Tuning a nanobody against the flagellar regulator FlaF

The starting design was a 113-residue nanobody lying across a mostly helical face of FlaF, a flagellar biosynthesis regulator from Rhodobacterales.

Target sequence: MNAQLKARNAYSAASATVSTPKSFEYKVIAHVTQQIIEAAKKGSKGFPALVAAVDKNRKLWRILEADLLSPENELPDSAKENLVYLAEFTRQHTTKIIRKEAGVQPILEINTAILRGLRGGAT

Starting nanobody: DVQLQASGGGSVQAGGSLRLSCVASQNISSFSALGWYRQVPGSQRERVALIFSDKPYYAGSVEGRFTISRDNAKNSIYLQMNNLKPEDSAVYYCRASSDGGYWGQGTQVTVSS

All structures and all gains, losses and ties described here were computed, not measured. Residues are numbered sequentially along each chain, not by an antibody scheme.

The nanobody's CDR2 residues L50, F52 and Y57 covered a largely hydrophobic patch formed by target F24, V28, L60 and I63. Nearby, its Y37, R47 and R95 converged on target D67. Each variant was compared with the reference, the best design up to that point.

The first variant, R95L, replaced the CDR3 arginine that formed a salt bridge with target D67. The model said it weakened the interface. No reliable pose emerged, but leucine cannot pair with a carboxylate, so the missing charge was a likely cause.

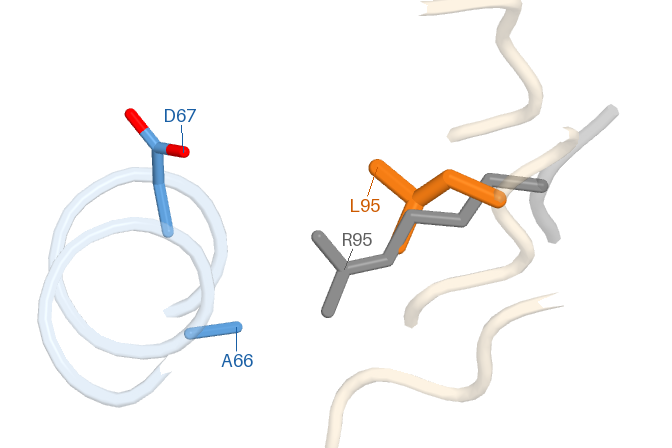
R95L near target A66 and D67, with the old side chain gray, the new one orange and target residues blue. Dashes in these pictures mark polar contacts in a single prediction; only those that persist from model to model count as bonds in the text.

F52I/R95K changed that arginine along with the phenylalanine resting on target K56, K59, L60 and I63. The predicted verdict was unfavorable, again without a dependable pose. Lysine kept the charge but has less reach, and isoleucine offers less surface than a ring; either could have been responsible.

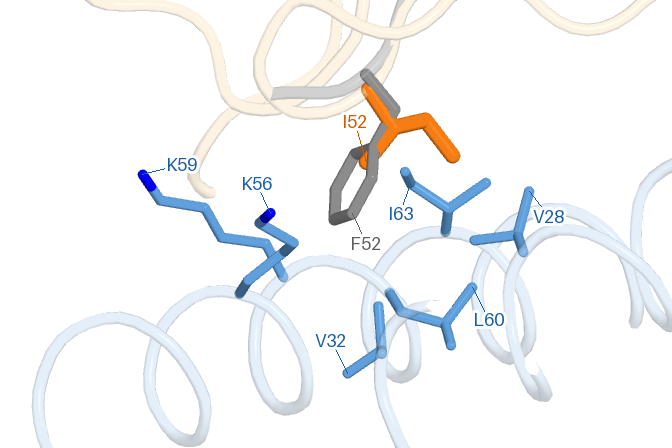
F52I beside target V28, V32, K56, K59, L60 and I63.

L50W enlarged a CDR2 leucine that touched only target F24. The complex was predicted to form more readily, and this became the reference. The tryptophan reached target F24, V28, L60 and I63, probably filling hydrophobic space that leucine had left open. Nanobody Y57 also gained a hydrogen bond to target H31, and S97 settled against target I63.

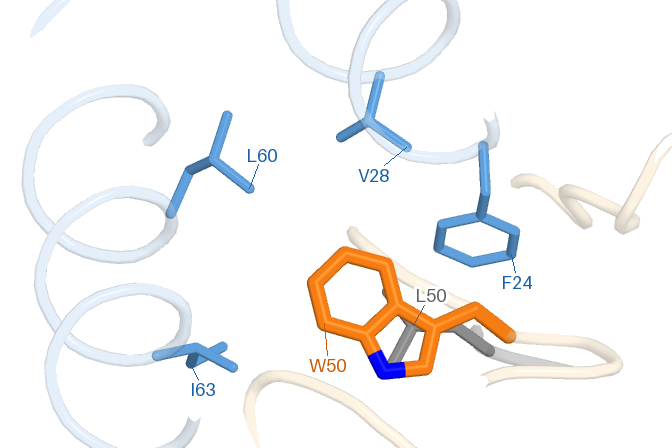
L50W with target F24, V28, L60 and I63.

A33I altered a CDR1 alanine that just grazed target I63. The modelled nanobody was far less able to bind, and could not be placed with confidence. There may have been too little room for a branched side chain.

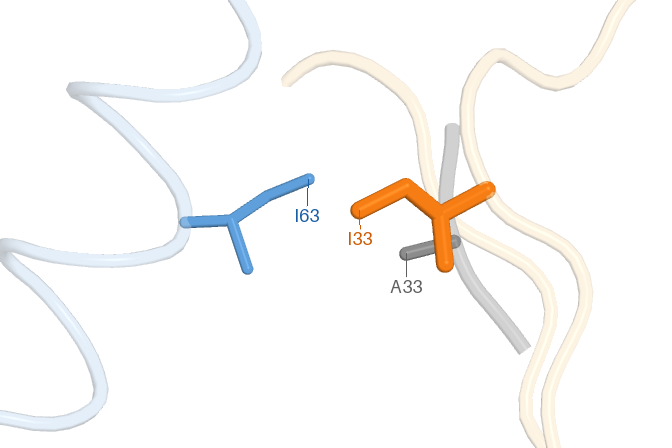
A33I next to target I63.

S98G removed a CDR3 side chain in marginal contact with target R62 and I63. Predicted binding was judged about equivalent, so serine stayed. Glycine still brushed R62, and the hydroxyl had apparently contributed little.

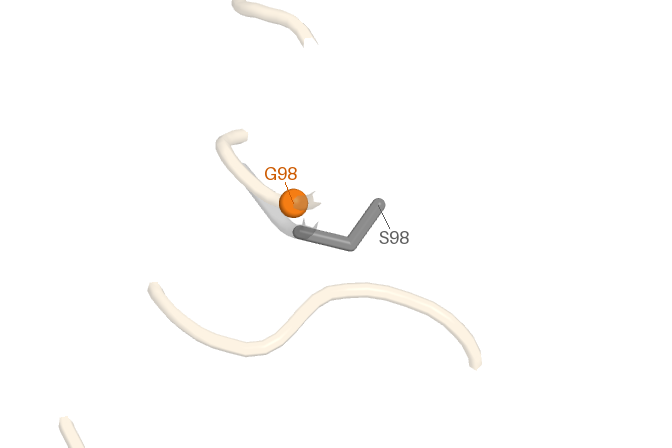
S98G, with no target residue close enough to be drawn.

Next came S53D/Y57W in CDR2. The serine lay against target K56, while the tyrosine covered target F24, K27, V28 and H31 and hydrogen-bonded to H31. The pair helped predicted binding and was carried forward. The aspartate formed a salt bridge with K56 and hydrogen bonds to target H31 and Q35; the tryptophan kept the tyrosine's packing partners without its hydrogen bond. The new polar contacts were a plausible explanation, though the two mutations' shares were unknown.

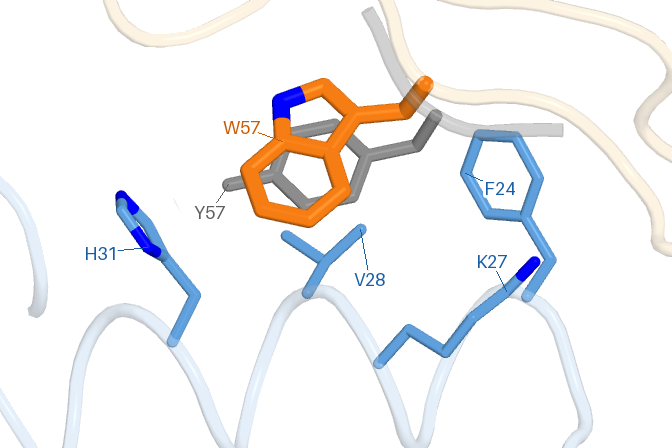
Y57W against target F24, K27, V28 and H31.

W50L/D53S reverted the tryptophan on the hydrophobic patch and the aspartate bound to target H31, Q35 and K56. In the model, this greatly weakened the interface. Leucine reached only target F24, and serine hydrogen-bonded to H31 and K56 but could not form a salt bridge. Nanobody K55, Y58 and S97 lost contacts too. W57 evidently could not make up for the combined loss.

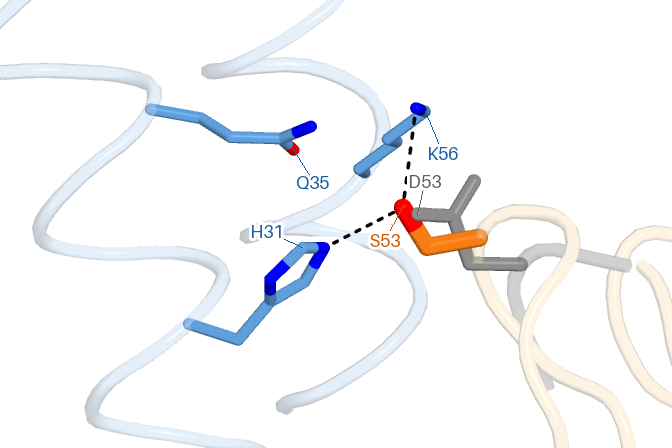
D53S with target H31, Q35 and K56.

S32W put a large ring in place of a CDR1 serine that only skimmed target K59 and I63. The computed verdict was favorable, making this the new reference. The tryptophan lay against target K59, R62 and I63. Lysine and arginine have long hydrocarbon stems, which probably gave the ring a useful surface despite their charged tips.

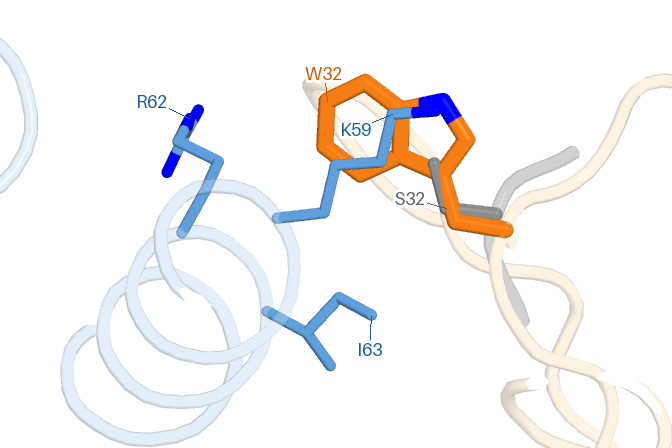
S32W alongside target K59, R62 and I63.

D99E lengthened the CDR3 aspartate that held target R62 through a salt bridge and a backbone hydrogen bond. The complex was predicted to form about as readily, and the mutation was not kept. Glutamate preserved both interactions and added a salt bridge to target R58. An exposed ion pair competes with water, which may explain why it added so little.

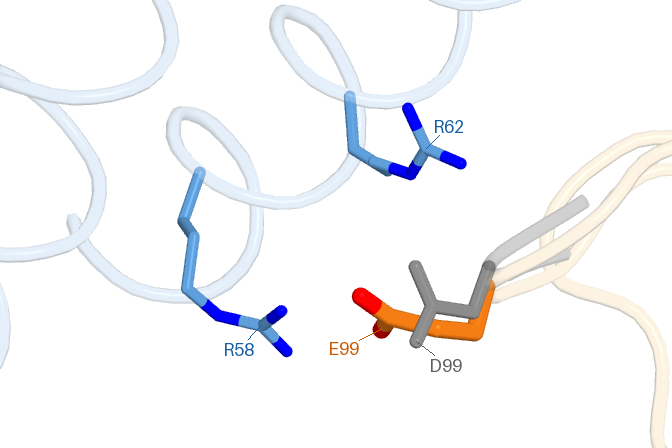
D99E near target R58 and R62.

S97R replaced the small CDR3 residue resting on target I63. The variant was expected to be less able to bind. Arginine still touched I63 but brought its positive charge near target R62, suggesting repulsion. Nanobody Q44 gained contact with target E72, but R45 lost its own, Y37 stopped packing against target D67, and Y58 lost a backbone hydrogen bond to target K27.

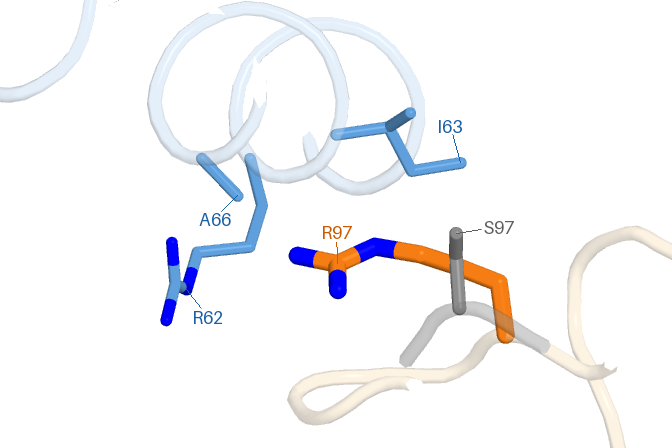
S97R among target R62, I63 and A66.

A33R/D99E changed both the alanine at the edge of target I63 and the aspartate paired with target R62. Its modelled binding was judged worse. Glutamate kept its hold on R62 and had been neutral alone, which pointed to the arginine. R33 packed against I63 and formed a salt bridge with target D67, but nanobody Y37 and R47 lost their bonds to D67. As with isoleucine, a larger residue here seemed to disrupt the fit.

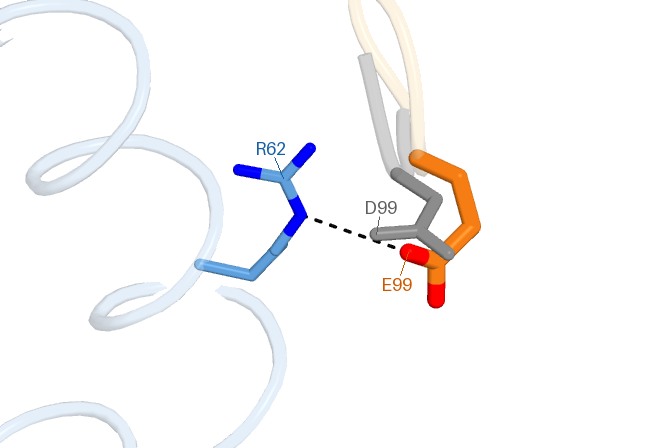
D99E beside target R62.

D53L exchanged the aspartate that engaged target H31, Q35 and K56 for a nonpolar residue of similar size. It hurt predicted binding badly. Leucine still leaned on K56 but made neither the hydrogen bonds nor the salt bridge, and nanobody Y37, R45 and F52 each lost a packing contact. This pocket appeared to need polar chemistry, most likely a negative charge.

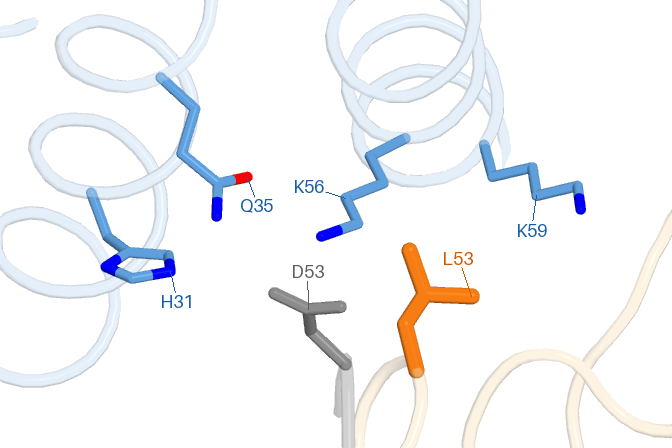
D53L with target H31, Q35, K56 and K59.

A59S added a hydroxyl to a CDR2 alanine on the fringe of target F24 and K27. The model left the interface essentially intact, and the reference stood. Serine made the same faint contacts, consistent with a peripheral position tolerating either small residue.

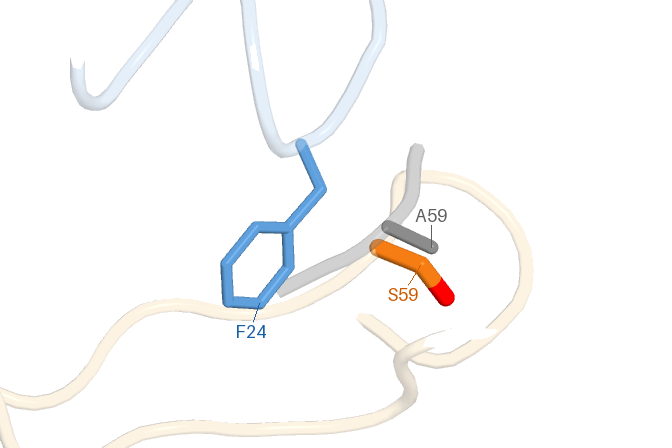
A59S near target F24.

F52N/S97P replaced the phenylalanine now seated on target V28, K56, L60 and I63, and the serine touching I63. The predicted verdict was strongly unfavorable, with no trustworthy pose. Asparagine is a poor match for a hydrophobic patch and proline could have distorted CDR3, but their effects could not be separated.

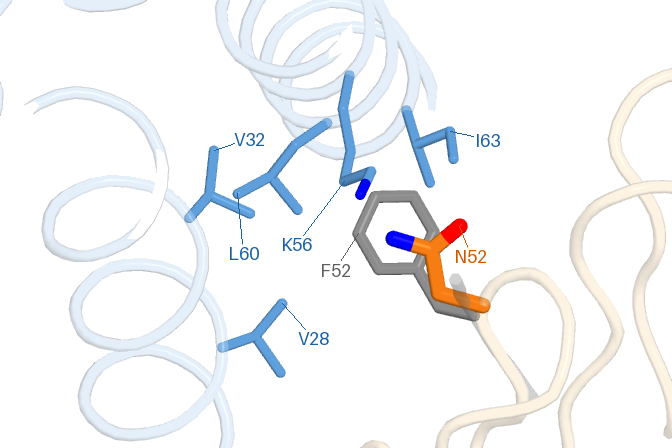
F52N laid onto the earlier design's pose, with target V28, V32, K56, L60 and I63.

F52M/A59L changed the same phenylalanine together with the alanine bordering target F24 and K27. The complex was predicted to form much less readily. Methionine retained only target L60, leucine merely grazed F24, and nanobody D53 lost its hydrogen bond to target H31. A flexible chain probably filled the site less well than a ring, although the leucine may have contributed.

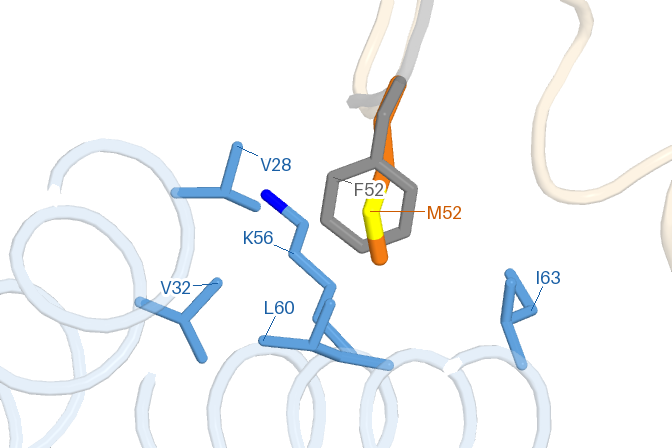
F52M with target V28, V32, K56, L60 and I63.

K55T shortened a CDR2 lysine that lay against target H31. The modelled variant was less able to bind. Threonine made no consistent contact with the target, probably because it lacked the reach.

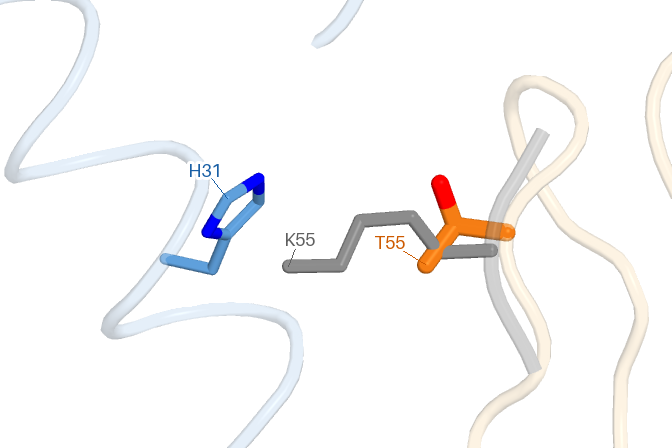
K55T near target H31.

The best design overall carried S32W/L50W/S53D/Y57W. It had a confidently modelled interface and was predicted to bind far better than the start.

Final nanobody: DVQLQASGGGSVQAGGSLRLSCVASQNISSFWALGWYRQVPGSQRERVAWIFDDKPWYAGSVEGRFTISRDNAKNSIYLQMNNLKPEDSAVYYCRASSDGGYWGQGTQVTVSS

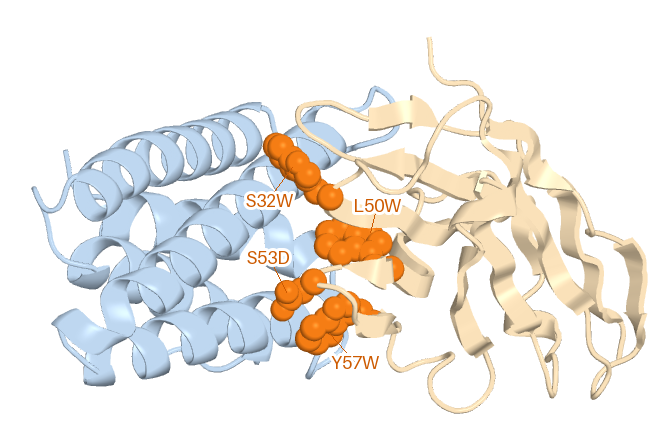
The final complex, with the target pale blue, the nanobody pale orange and side chains that differ from the start as orange spheres.

Against this face of FlaF, the predictions favored broad aromatic coverage: nanobody W50, F52 and W57 over target F24, V28, L60 and I63, and W32 along the stems of target K59 and R62. Every variant lacking F52 fared worse, though it was never mutated alone. Around that core they favored matched polar partners, with D53 facing target H31, Q35 and K56, and R95, R47 and Y37 gathered on target D67. The long K55 suited target H31, and either acid at nanobody position 99 suited target R62.

Nanobody positions 59 and 98 tolerated small substitutions without predicted gain. The changes to avoid were bulk at 33, arginine at 97 beside target R62, and leucine in place of the charges at 53 and 95. A new salt bridge was no guarantee of better predicted binding, especially when it came at the cost of existing bonds.